# Minibinder edits against an ImmA/IrrE family metallo-endopeptidase

The target was an ImmA/IrrE family metallo-endopeptidase from an Acidobacteriota bacterium, possibly one domain of a longer protein. The structures and binding outcomes below were all computed, not measured, and would need experiments to confirm them.

Target sequence: MKHFSLSRIREVFPEFNKRPITENDFWRACKRFRIIVKQLPLSVDGYCERRRGRYYILINSRLTGYKWLHTALHEFCHFLFDAPDQNENYVFYRRPYDRDSIRDGMKRTVEARERFADAFALIAMLPMPELERLAHEDLTENHELLRLCQERIKVRADYGL

The starting design was a minibinder of 93 residues.

Starting binder sequence: MKTFKEEVRDVIYFLGEDFGGKSLDEFLEKYEKGDPSIEELREFYSLLRLAWQIYFSKNGGPKNNPEIREAMKKVKKKLRKELDEAEKEEEEE

In its modelled pose, the binder laid its helix 3 along target helices running from Met128 to Ala135 and from His143 to Asp158, and also reached the loop at Glu137 to Thr140. Binder Leu50 sat against target Leu131, Leu134 and Ala135, and binder Ile54 against Leu146 and Gln150. Around them were polar contacts: the side chain of binder Arg49 hydrogen-bonded to the backbone of target Ala135, binder Gln53 to the loop backbone, and binder Glu43 formed a salt bridge with target Arg156. Binder helix 1 and the start of helix 2 touched the target near Lys154 and Ala157. This design was the first template. Each mutant below was compared with the template of its moment, and replaced it only where stated.

1. Once R49F + I54M was in the sequence, affinity was predicted to be much lower. Both positions are on binder helix 3. Arg49 had hydrogen-bonded to the backbone of target Ala135 and rested on His136, whereas Phe49 only grazed Ala135. Met54 kept Ile54's contacts with Leu146 and Gln150. New hydrogen bonds from binder Asp18 and Ser57 did not rescue the mutant. The likeliest reason is that a Phe side chain cannot hydrogen-bond as Arg does, though the edits were not separated. The template was kept.

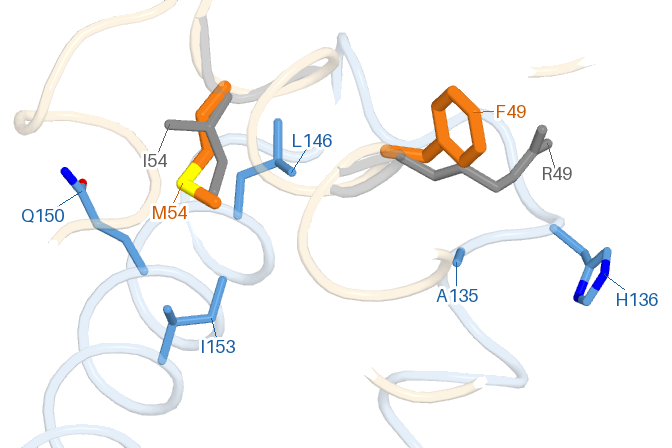
Close-up of R49F and I54M, with the old side chains in gray, the new ones in orange and target residues, including Ala135, His136, Leu146 and Gln150, in blue. The close-ups each come from a single predicted structure, whose polar contacts are dashed; only those that persist from model to model count as bonds in the text.

2. In terms of binding the target, F19K + G20N + R42M + L50M presumably made the binder far inferior to the template. Leu50, on helix 3, had filled a greasy patch of target Leu131, Leu134 and Ala135. Phe19, Gly20 and Arg42 had made only light contacts, with Ile153, Ala157 and Glu132 respectively. The mutant's complex could not be modelled reliably, so its new contacts are unknown. One plausible factor is that Met42 lacks the positive charge Arg42 held near Glu132. The template stayed in place.

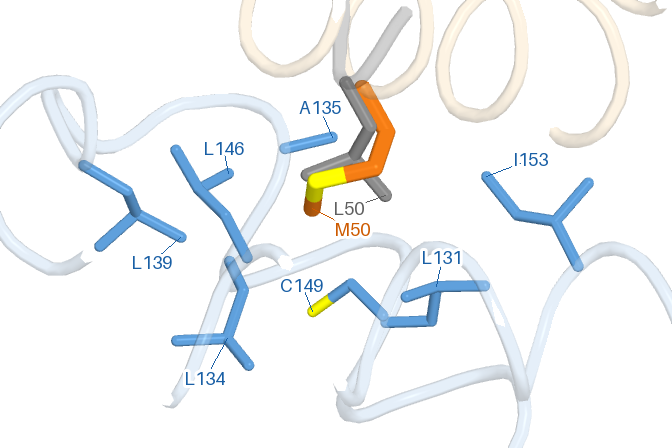
Close-up of L50M, with target residues including Leu131, Leu134 and Ala135.

3. D18E + R42E + E43K + R49L appeared strongly detrimental to predicted binding. In the template, Asp18 on helix 1 lay against target Lys154, and three helix 3 residues faced the target: Arg42 near Glu132, Glu43 bridged to Arg156, and Arg49 bonded to the Ala135 backbone. No trustworthy pose emerged for the mutant. Charge offers a likely reason: Glu42 would face target Glu132 and Lys43 would face target Arg156, like against like in both cases. The template did not change.

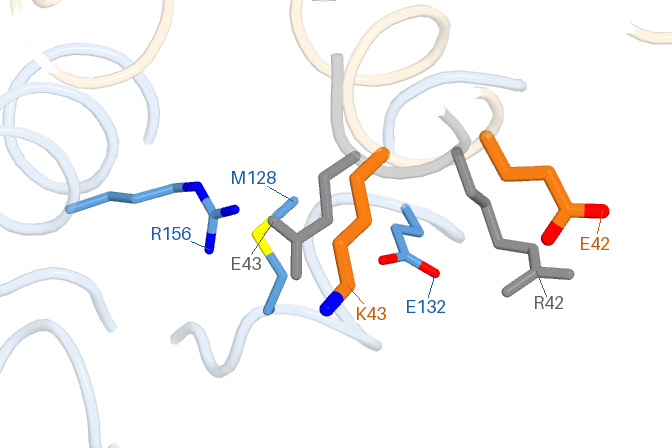
Close-up of R42E and E43K, with target residues Met128, Glu132 and Arg156.

4. Per the model, D18N + S46P + R49K + I54K probably impaired recognition of the target severely. Ser46 sat mid-helix 3 against target Glu132, and Ile54, further along, covered Leu146 and Gln150. Asp18 and Arg49 had their earlier contacts with Lys154 and with Ala135 and His136. The prediction gave no dependable placement for this mutant. Proline commonly disrupts a helix, so Pro46 may have disturbed the very element that carries most of the interface, but the other three edits could also have contributed. The template was retained.

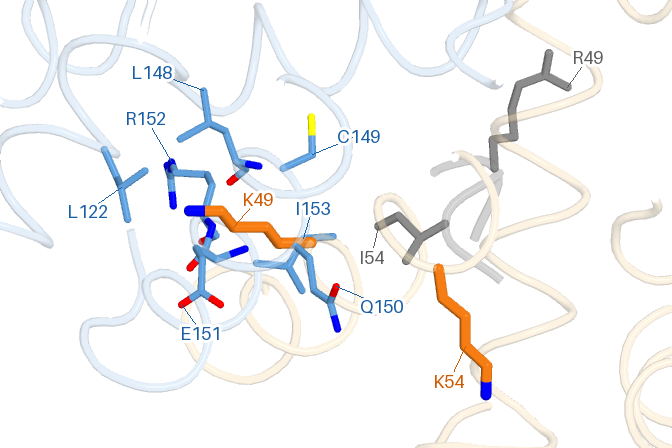
Close-up of R49K and I54K, laid onto the earlier design's pose, with target residues including Cys149, Gln150 and Ile153.

5. Predicted binding of the target by this binder after R42L + E43D + S46K + I54L deteriorated sharply. All four positions lie on helix 3, where Arg42 and Ser46 met target Glu132, Glu43 paired with Arg156 and touched Met128, and Ile54 covered Leu146 and Gln150. Again the pose was too uncertain to read. Asp43 keeps Glu's charge on a shorter side chain, which may no longer reach Arg156 as well. The edits cannot be ranked against one another, and the template remained.

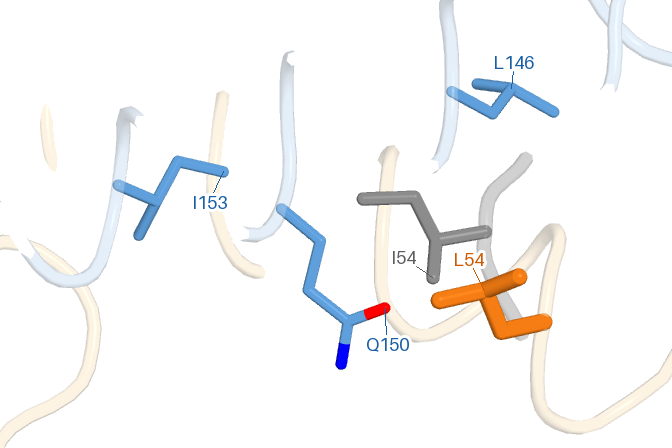
Close-up of I54L, laid onto the earlier design's pose, with target residues Leu146, Gln150 and Ile153.

6. With S46M + R49Y in the sequence, affinity was expected to be much lower. Ser46 had touched only target Glu132, while Met46 spread over Met128, Leu131, Glu132 and Ala135. Tyr49 leaned on Ala135 but lost Arg49's hydrogen bond to that residue's backbone and its contact with His136. Binder Gln53 also lost its bond to the Thr140 backbone, although Leu50 gained Ile153. Greater greasy contact evidently did not compensate in the model, perhaps because polar bonds were given up. The template stood.

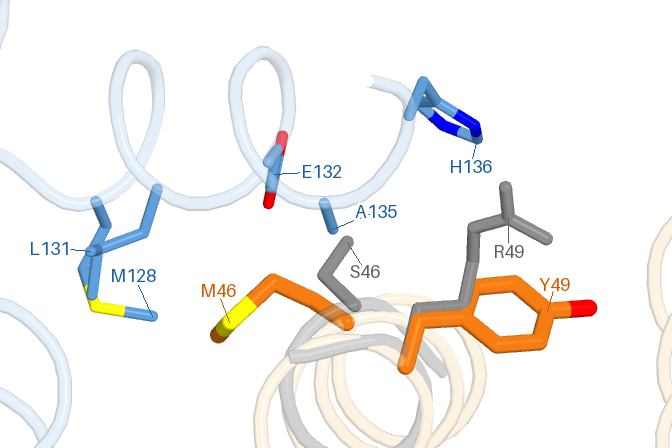
Close-up of S46M and R49Y, with target residues Met128, Leu131, Glu132, Ala135 and His136.

7. As a binder of this target, the mutant R42N + S46W + R49F + L50F was presumably far inferior to the template. These helix 3 positions face target Glu132 (Arg42 and Ser46), Ala135 and His136 (Arg49), and the Leu131, Leu134 and Ala135 patch (Leu50). The mutant had no pose worth interpreting. Size is a reasonable suspect, since Trp46 and Phe50 are both much bulkier than the residues they replaced. The template was left as it was.

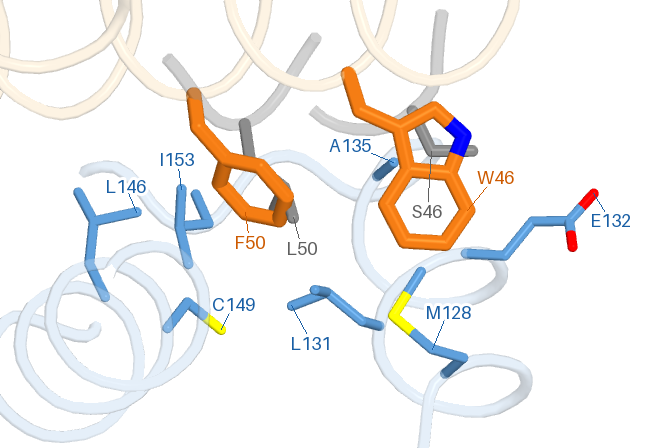
Close-up of S46W and L50F, with target residues including Met128, Leu131, Glu132 and Ala135.

8. L15M + L47R + L50I + I54E appeared highly detrimental to binding in the prediction. Residue 15, on helix 1, had no steady target contact before or after. On helix 3, Arg47 kept Ile153 but lost Arg156. Ile50 gave up Leu131 and Leu134 for Cys149, Gln150 and Ile153, while still touching Ala135. Glu54 kept Gln150 but lost Leu146, and binder Lys58 lost its hydrogen bond to Gln150. A charged Glu suits greasy Leu146 poorly, which may be part of the explanation. The template was unchanged.

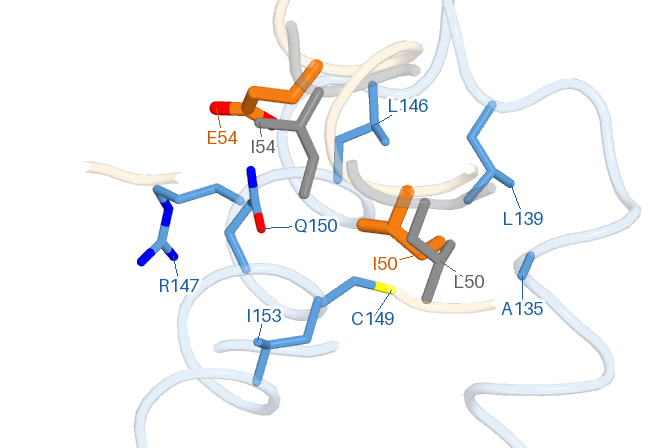
Close-up of L50I and I54E, with target residues including Ala135, Leu146, Gln150 and Ile153.

9. Per the model, G21L + K22R + S46A + L47I probably enhanced recognition of the target. At the start of helix 2, Lys22 had made no steady contact. Arg22 lay against target Ala157, hydrogen-bonded to its backbone and formed a salt bridge with Asp158. On helix 3, Ala46 kept Ser46's contact with Glu132, and Ile47 held Ile153 while exchanging Arg156 for Met128. Leu21, in the loop, had no steady contact. The new charge pairing with Asp158 is a likely contributor, though not an isolated one. This mutant became the template.

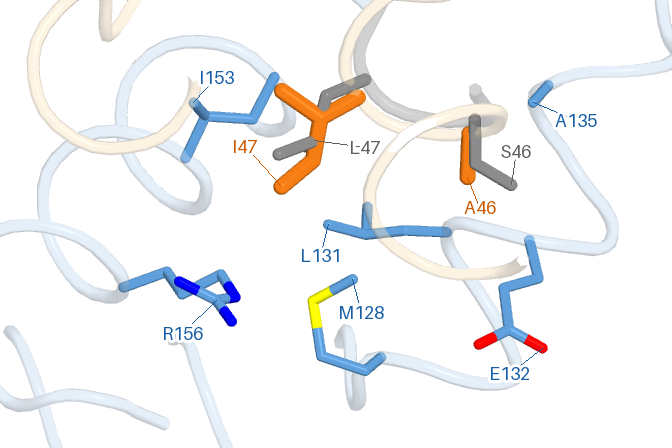
Close-up of S46A and L47I, with target residues including Met128, Glu132, Ile153 and Arg156.

10. Binding of the target by this binder after D18L + F19L + E43A + I47F was predicted to deteriorate. Asp18's backbone had hydrogen-bonded to target Gln150, and Leu18 made no steady contact. Leu19 touched Gln150 only lightly. Phe47 kept Met128 and Ile153 and added Arg156, but Ala43 merely brushed the residues Glu43 had engaged. Binder Arg22 also lost its salt bridge to Asp158. Ala has no charge with which to pair with Arg156, a probable part of the loss. The previous template was kept.

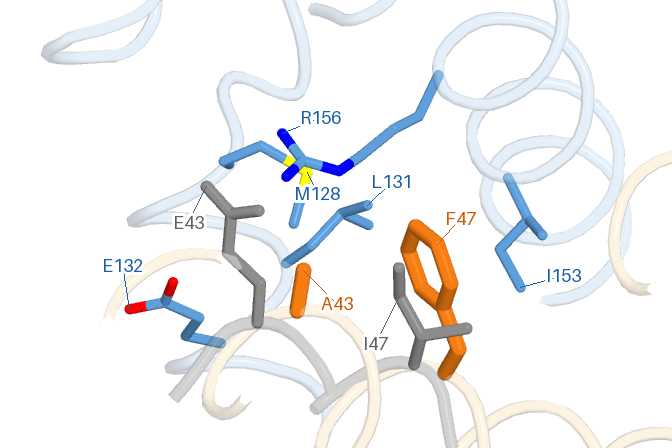
Close-up of E43A and I47F, with target residues including Met128, Glu132, Ile153 and Arg156.

11. Once G20L + S23A + I54V + K58Q was in the sequence, affinity was predicted to be about unchanged. Val54 held the same two target residues as Ile54, Leu146 and Gln150. Gln58 lost Lys58's hydrogen bond to Gln150 and made only a light contact. Ala23, on helix 2, still brushed Ala157, and Leu20 brushed Ile153 just as Gly20 had. Val is a greasy side chain only slightly smaller than Ile, which may be why position 54 tolerated it. The template was not replaced.

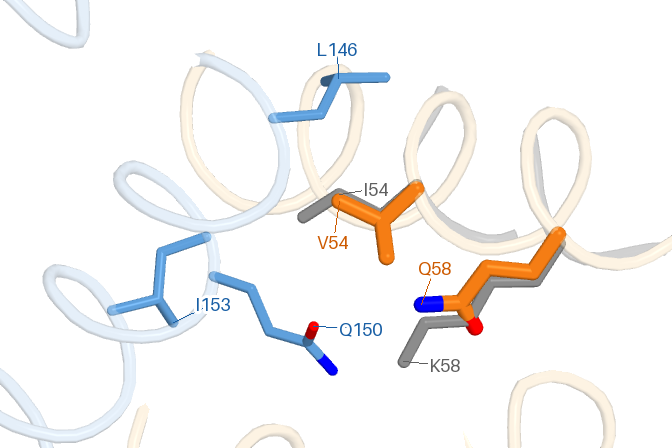
Close-up of I54V and K58Q, with target residues Leu146, Gln150 and Ile153.

12. In terms of binding the target, D18N + R42I + A46V + L50R presumably made the binder far inferior to the template. Leu50 had sat against target Leu131 and Ala135, Arg42 and Ala46 against Glu132, and Asp18's backbone had bonded to Gln150. The mutant could not be placed with confidence. Putting a charged Arg50 against a greasy patch is one likely problem, but three other edits came with it. The template held.

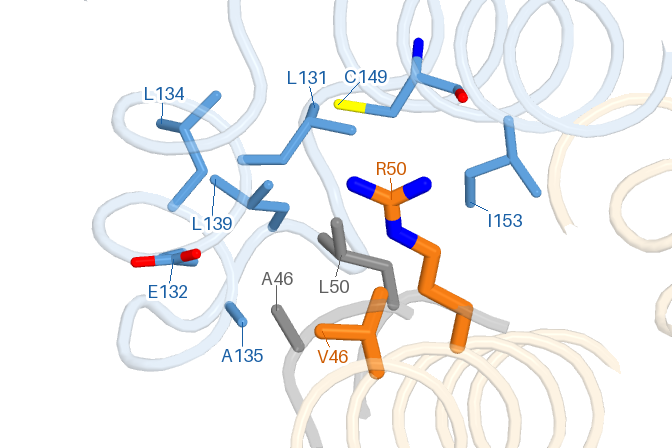
Close-up of A46V and L50R, laid onto the earlier design's pose, with target residues including Leu131, Glu132 and Ala135.

13. G16A + F19L + E26Q + N59Y appeared beneficial to predicted binding. Leu19's backbone hydrogen-bonded to target Gln150, where Phe19 had made only light contact. On helix 2, Gln26 hydrogen-bonded to the backbone of Ala157 and lay against that residue, where Glu26 had made no steady contact. Binder Leu21 now covered Ile153 and Lys154, and Ser23 bonded to the Ile153 backbone, while Lys58 lost its bond to Gln150. Residues 16 and 59 stayed clear of the target. The added polar contacts may account for the gain. This mutant became the template.

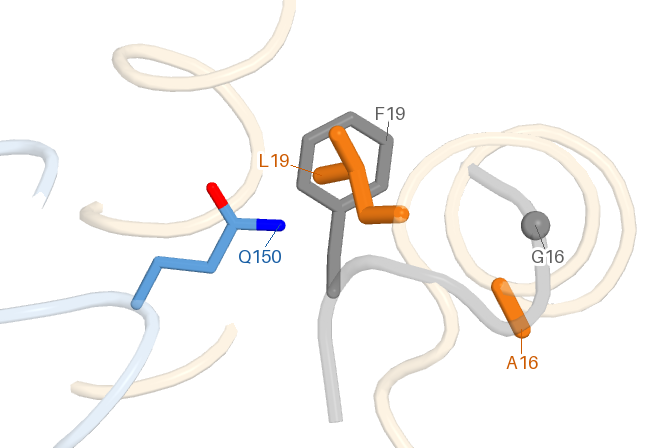
Close-up of G16A and F19L, with target residue Gln150.

14. Per the model, L21R + I54S probably impaired recognition of the target badly. Arg21 lost Leu21's contacts with target Ile153 and Lys154, and Ser54 kept Gln150 but lost Leu146. Other binder contacts went too: Leu19's backbone bond to Gln150, Ser23's bond to the Ala157 backbone, and Leu50's contact with Leu134. Ser is small and polar, so it probably covers Leu146 poorly. The template was carried on unchanged.

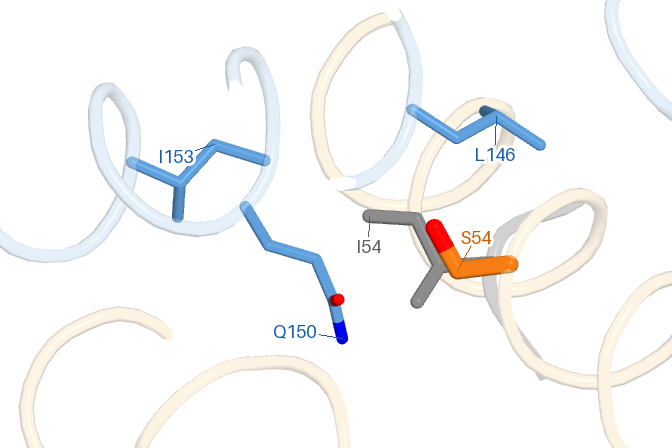
Close-up of I54S, with target residues Leu146, Gln150 and Ile153.

15. Binding of the target by this binder after S23A + K63P improved, according to the prediction. Ser23 had hydrogen-bonded to the backbones of target Ile153 and Ala157. Ala23 lost both bonds and kept only its contact with Ala157. Residue 63, in a loop, touched nothing steadily before or after. The contacts therefore do not explain the gain. This mutant became the template.

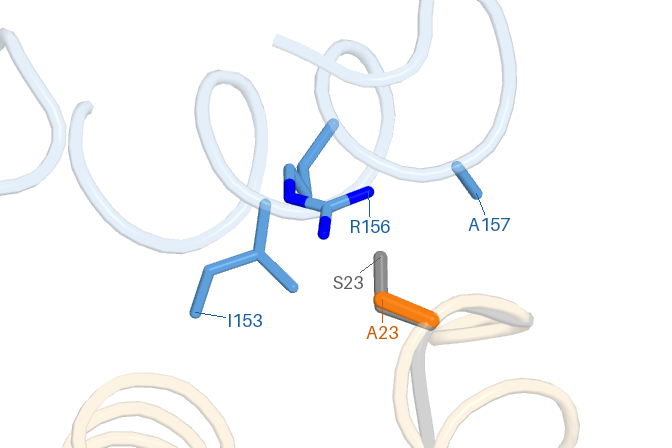
Close-up of S23A, with target residues Ile153, Arg156 and Ala157.

That last mutant was the best design overall, and its predicted binding was far better than the starting design's.

Final binder sequence: MKTFKEEVRDVIYFLAEDLGLRALDQFLEKYEKGDPSIEELREFYAILRLAWQIYFSKYGGPPNNPEIREAMKKVKKKLRKELDEAEKEEEEE

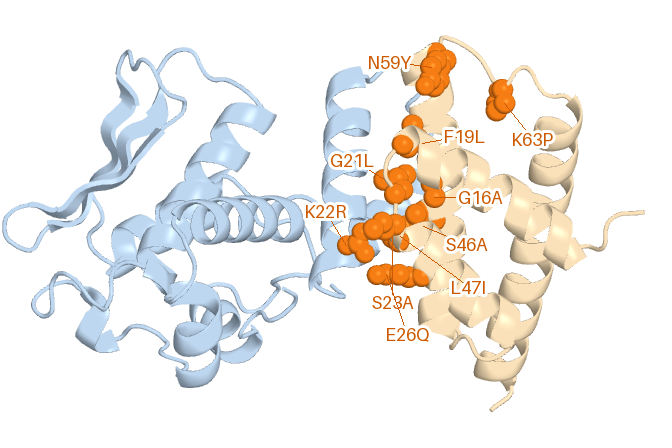
The whole final complex, with the target in pale blue, the binder in pale orange and the side chains that differ from the start as orange spheres.

What this target wants, as far as the predictions favor anything, is a helix that combines greasy contacts with well-placed polar ones. No edit was tested alone, so these lessons are tentative. Binder position 50 favored Leu against target Leu131, Leu134 and Ala135; sets containing Met, Phe, Ile or Arg there all fell far behind. Position 54 favored Ile, with Val apparently tolerated, over Leu146 and Gln150. Position 49 favored Arg, bonded to the Ala135 backbone, and position 42 favored Arg near Glu132. Glu43 suited Arg156. Position 46 favored something small, Ser or better Ala, and position 47 an aliphatic residue such as Ile. At the other end of the site, Arg22 and Gln26 suited Ala157 and Asp158, with Leu21 over Ile153 and Lys154. The things to avoid are reversed charges at 42 and 43, bulk or proline at 46, and charged or small polar side chains at 54.